Student: A tyrosine sits among arginines on a helical face of this target, the Complex 1 LYR protein domain-containing protein from Agaricomycetes.

The target sequence is: MSHPTPNSILRLYSSMLRTSRSFSSYNFREYFVRRTKSTFREIQAEKDPLRAASLFRKAAEEHTVLKRSALVNQLYGGWRLVVEKQKPVRQRSDS

The starting binder, an 86-residue minibinder, is: MSKIEKALKKVRRRREKAEEILDDLEEELEEVVDELDDVGDDDDDDDDEEEEERLQERAYELVEMIWEEHDIIHALEKIELALEAQ

Structure prediction before any mutation:
Amino acid sequence: MSHPTPNSILRLYSSMLRTSRSFSSYNFREYFVRRTKSTFREIQAEKDPLRAASLFRKAAEEHTVLKRSALVNQLYGGWRLVVEKQKPVRQRSDS
Amino acid sequence: MSKIEKALKKVRRRREKAEEILDDLEEELEEVVDELDDVGDDDDDDDDEEEEERLQERAYELVEMIWEEHDIIHALEKIELALEAQ
Repeated sequence: MSHPTPNSILRLYSSMLRTSRSFSSYNFREYFVRRTKSTFREIQAEKDPLRAASLFRKAAEEHTVLKRSALVNQLYGGWRLVVEKQKPVRQRSDS
Repeated sequence: MSKIEKALKKVRRRREKAEEILDDLEEELEEVVDELDDVGDDDDDDDDEEEEERLQERAYELVEMIWEEHDIIHALEKIELALEAQ
């Protein structure tokens, strides 16, 4: 397993930044943008090719999860809540 | 308007401008990354190596500018929170 290429790192970073900034919540945006920056600093600083490839793979897996979270956030980010249904937070766990 | 309210309004305006700049930088970075993908797909020629290096240099410049702008936004947001707590 070799060190990730500069182009692949840049592509992942660009994608993660866009996904992180798509959250409507200020606190989520700040958290994920900072996490993205920290992750890519780690990959760039890592001199061991095997560890860098592991960090890159982990970041790609996290991005896949982040994309799903951002999509859900957009769907429920305000304008659709009135149309779709009430906010049934407590009904889910009640008998 | 109080001095705190004037300061808050000024900080918010500057943060909003910084966010606009950040959006433009990210859009340009995505374009550069797309161009890098095209160079990689069509490279059967040594001249593509020089263009790839130029695009990579621009991409790293954009990454640095994005980090700087995000740091500016974060600092301004902390100031906003402090002023709002007054």

How does the binder meet that tyrosine, Y26?

Tutor: Through E77 on its second helix, while its first helix forms salt bridges with the target's R11, R18 and R21. All structures and binding effects here are predicted, not experimentally measured.

Student: Take H to F at position 74, on the second helix. The histidine hydrogen-bonds to the target's E30 and rests against R34.

Tutor: This variant scores above the start and becomes the incumbent. Phenylalanine lies against the target's Y26, R29, E30 and V33, with a backbone hydrogen bond to Y26. Broad nonpolar contact probably outweighs the lost bond to E30.

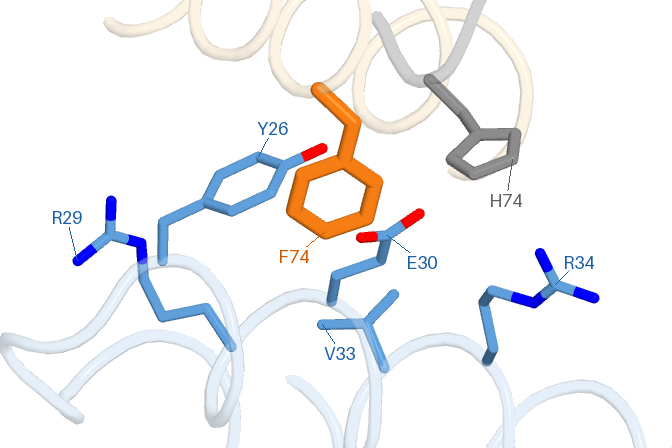
H to F at position 74 beside target Y26, R29, E30, V33 and R34, with the old side chain gray, the new orange and target residues blue. Only one of the repeated predictions is pictured each time, with dashes for its possible hydrogen bonds; a bond that most other predictions lack is treated as absent in the text.

Student: What about L to A at position 29, on the first helix? The leucine only grazes the target's S14.

Tutor: It scores far below the incumbent, and no reliable bound arrangement emerges. So little contact hardly explains that; perhaps leucine supports the binder's own fold.

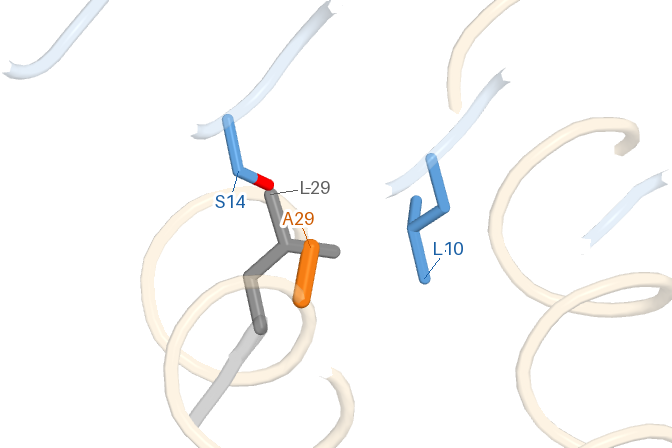
L to A at position 29, near target L10 and S14.

Student: And F to L at position 74, replacing the ring against the target's Y26, R29, E30 and V33?

Tutor: That is predicted to be strongly deleterious. Leucine keeps the backbone bond and touches E30 and V33, but no longer packs against Y26 or R29. Being hydrophobic is apparently not enough.

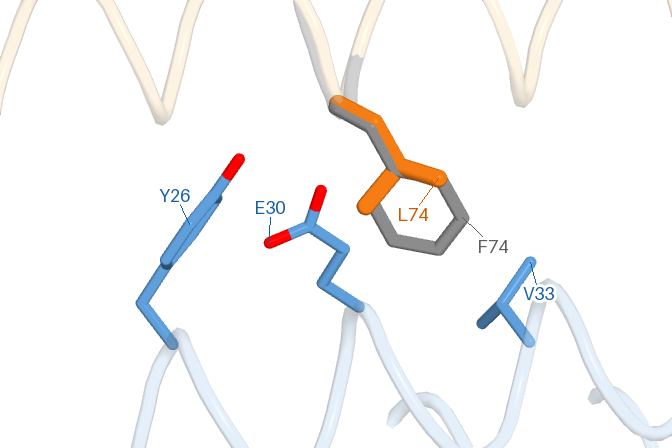
F to L at position 74, with the old binder overlaid on the new pose, near target Y26, E30 and V33.

Student: How about D to H at position 71? In the incumbent, this aspartate has no persistent target contact.

Tutor: The variant scores below the incumbent. Histidine finds no lasting partner either, and the binder's F74 loses its backbone bond to the target's Y26. Removing an acid near the target's K37 may also hurt.

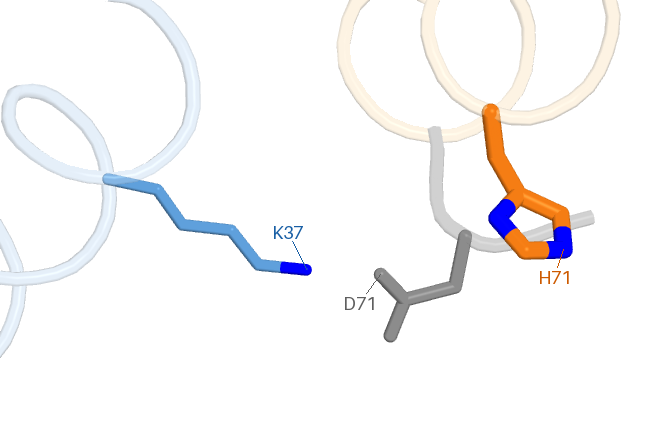
D to H at position 71, near target K37.

Student: Suppose we take F to N at position 74, where the ring spans the target's Y26, R29, E30 and V33.

Tutor: It is predicted to be deleterious. Asparagine touches only E30, again suggesting that the ring's coverage matters. The contacts don't explain why it suffers less than leucine.

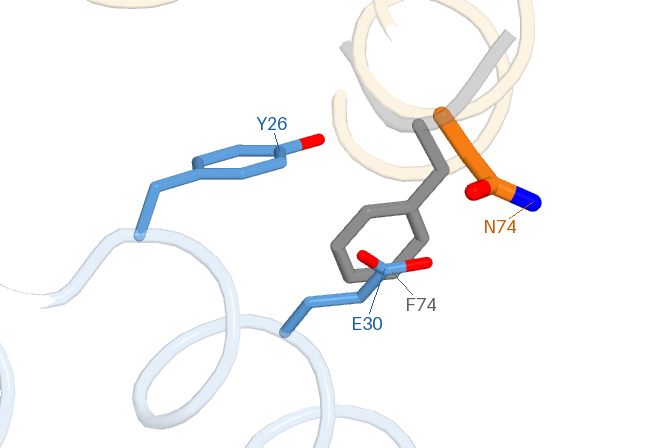
F to N at position 74, with the old binder overlaid on the new pose, near target Y26 and E30.

Student: What does L to K at position 29 do, given leucine's faint contact with the target's S14?

Tutor: It scores far below the incumbent, with no trustworthy placement on the target. Since both alanine and lysine fare badly, this position probably needs nonpolar bulk.

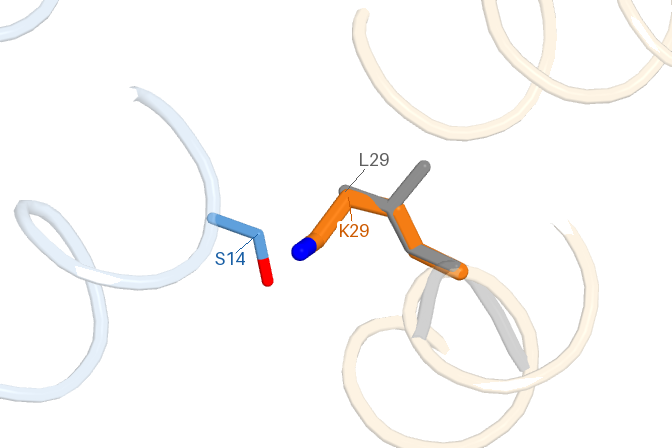
L to K at position 29, with the variant overlaid on the earlier pose, near target S14.

Student: And L to Q at position 81? This leucine, late in the second helix, leans on the target's Y26.

Tutor: The change is predicted to be neutral, so the incumbent stays. Glutamine makes no stable contact, which suggests that this peripheral packing adds little.

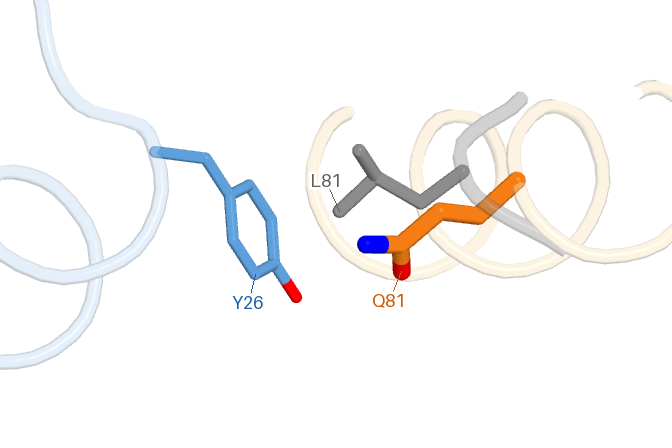
L to Q at position 81, near target Y26.

Student: Consider W to E at position 67, midway along that helix. Tryptophan hydrogen-bonds to the target's Y13 and packs against Y13 and K37.

Tutor: This scores far above the incumbent and replaces it. Glutamate retains the Y13 bond and K37 packing, and adds a salt bridge to the target's R41. An acid seems to suit this basic patch better than a large ring. The binder's E26 also pairs with the target's R18, though some contacts elsewhere disappear.

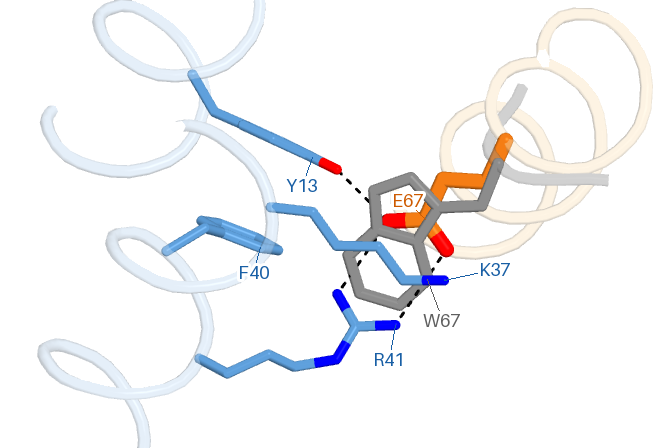
W to E at position 67, near target Y13, K37, F40 and R41.

Student: What of F to M at position 74? The ring still lies against the target's Y26, R29, E30 and V33.

Tutor: Methionine is predicted to be strongly deleterious. It reaches Y26 and E30 but misses R29 and V33. A flexible chain probably cannot cover this surface as a flat ring does.

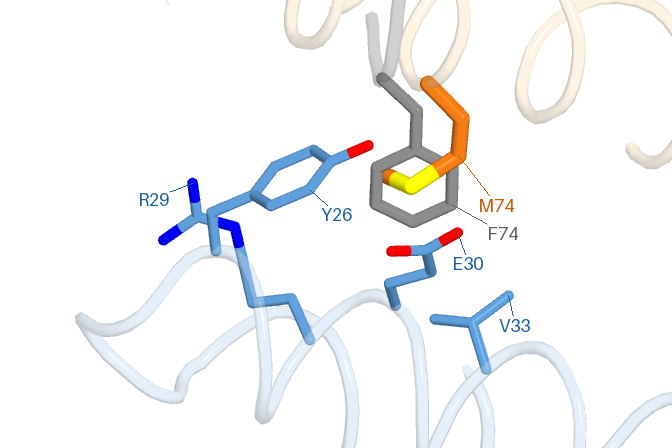
F to M at position 74, near target Y26, R29, E30 and V33.

Student: And E to K at position 67, where glutamate engages the target's Y13, K37 and R41?

Tutor: The variant scores far below the incumbent and has no convincing bound pose. Lysine cannot form that salt bridge and is probably repelled by K37 and R41.

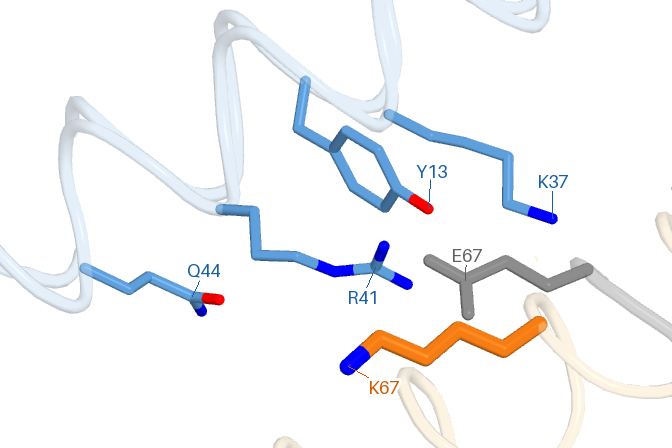
E to K at position 67, near target Y13, K37, R41 and Q44.

Student: On the first helix, take E to Y at position 19. The glutamate forms a salt bridge with the target's R21.

Tutor: That is predicted to be deleterious. Tyrosine rests on R21 and hydrogen-bonds to the target's R29, but these apparently don't repay the lost charge pair.

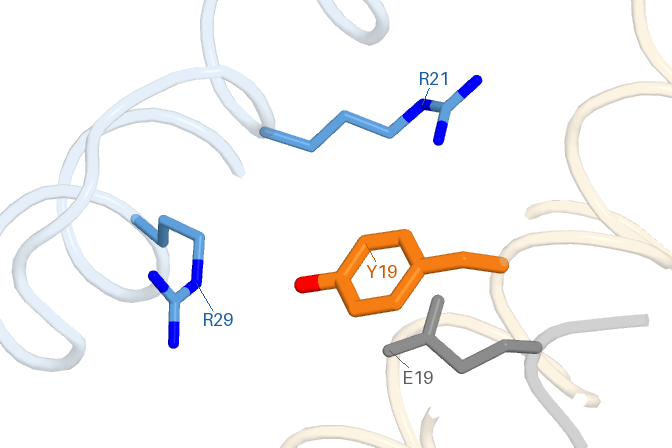
E to Y at position 19, near target R21 and R29.

Student: How does V to Y at position 63 fare? This second-helix valine sits against the target's Y13.

Tutor: It scores far below the incumbent, and the model cannot place it with confidence. The larger side chain probably crowds a tight space.

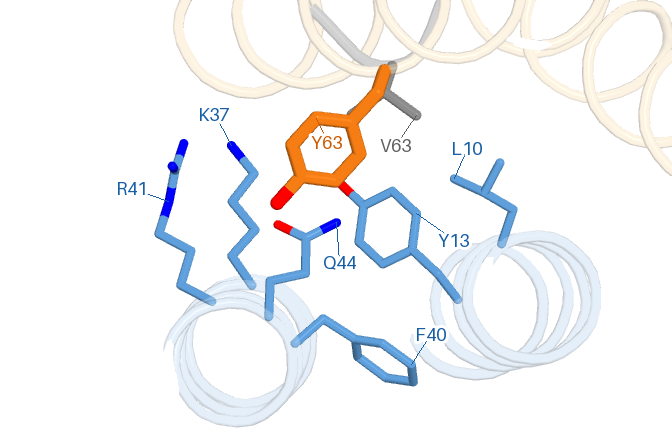
V to Y at position 63, near target L10, Y13, K37, F40, R41 and Q44.

Student: What about E to D at position 27, where the first-helix glutamate just brushes the target's R18?

Tutor: The change is predicted to be deleterious, even though aspartate gains a salt bridge with R18. The contacts don't account for this; aspartate's poorer fit in helices might.

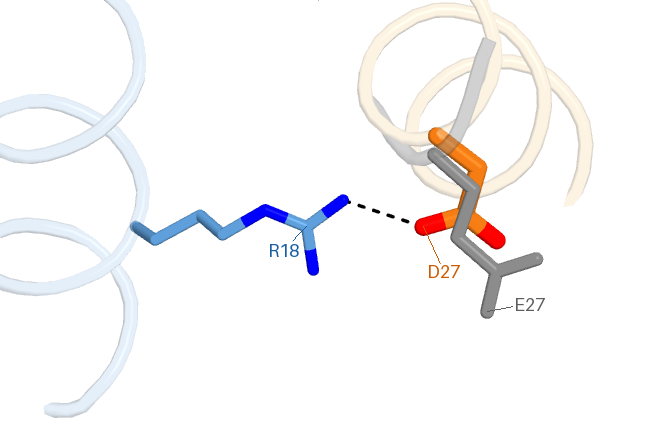
E to D at position 27, near target R18.

Student: And E to F at position 30? The binder's glutamate there forms a salt bridge with the target's R18.

Tutor: This variant scores below the incumbent. Phenylalanine packs against the target's S14 and R18, while the binder's D37 loses its hydrogen bond to the target's N7. As at position 19, a ring seems a poor trade for a paired acid.

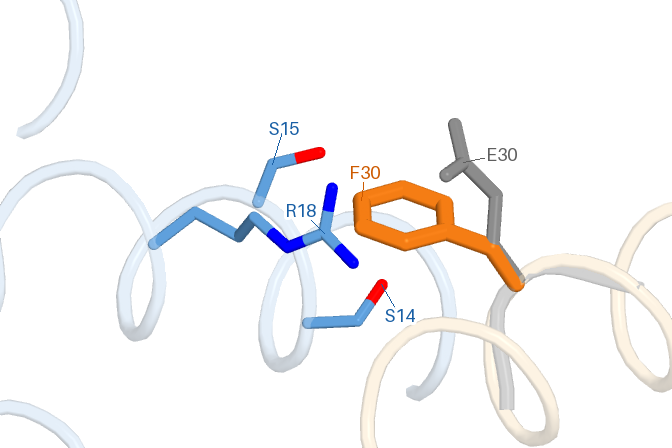
E to F at position 30, with the old binder overlaid on the new pose, near target S14, S15 and R18.

Student: Take V to I at position 33, a turn further along. The binder's valine touches the target's R11 and has a backbone hydrogen bond to N7.

Tutor: It is predicted to be beneficial and becomes the incumbent. Isoleucine loses the N7 bond but packs against the target's L10 as well as R11. Its extra carbon probably fills the space more snugly.

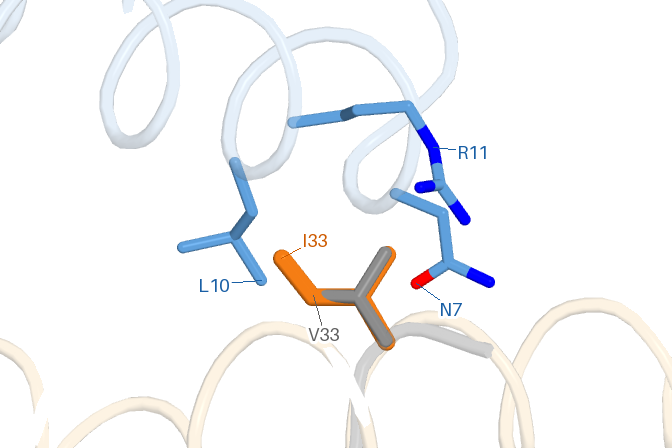
V to I at position 33, with the old binder overlaid on the new pose, near target N7, L10 and R11.

Student: What about E to S at position 67? Glutamate bonds to the target's Y13, rests on K37 and pairs with R41.

Tutor: Serine scores far below the incumbent. It hydrogen-bonds to and touches K37, but loses Y13 and R41. Glutamate's reach and charge together probably explain its lead over tryptophan, lysine and serine.

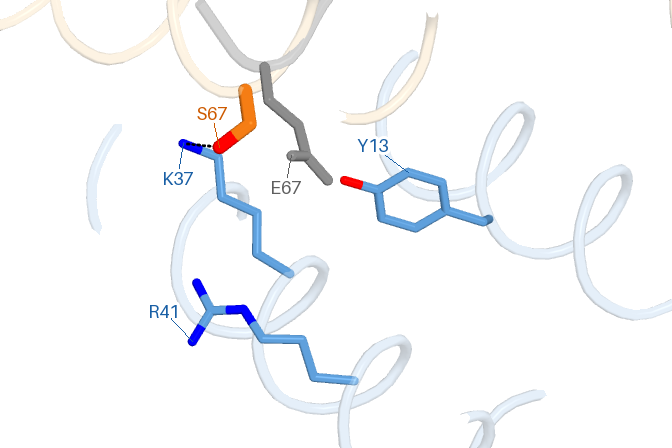
E to S at position 67, near target Y13, K37 and R41.

Student: Which design comes out best overall?

Tutor: The one combining H to F at position 74, W to E at position 67 and V to I at position 33. It scores far above the start, with a confidently predicted interface.

Its sequence is: MSKIEKALKKVRRRREKAEEILDDLEEELEEVIDELDDVGDDDDDDDDEEEEERLQERAYELVEMIEEEHDIIFALEKIELALEAQ

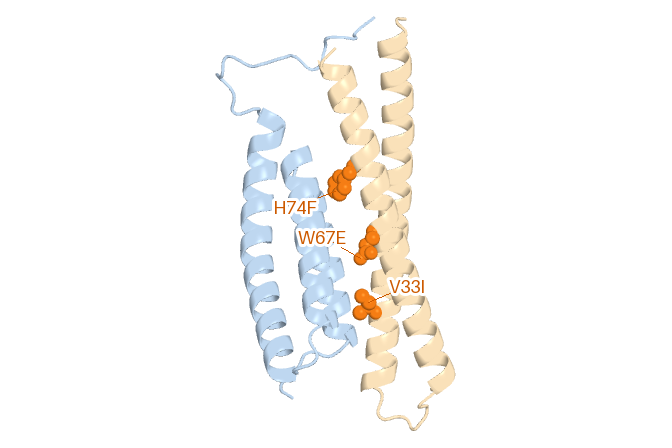
The final complex, with the target pale blue, the binder pale orange and side chains that differ from the start as orange spheres.

Student: So what does this target want from a binder?

Tutor: The predictions favor acids facing its basic residues: binder E67 reaching target Y13 and R41, binder E19 at R21, and binder E30 at R18. They also favor well-fitted nonpolar side chains: phenylalanine at position 74 across target Y26, R29, E30 and V33, and isoleucine at position 33 against target L10 and R11. Keep the binder's L29, compact V63, E27 and D71, while position 81 tolerates glutamine. Avoid a positive or short side chain at 67, bulk at 63, loss of the ring at 74, and rings in place of the paired acids on the first helix.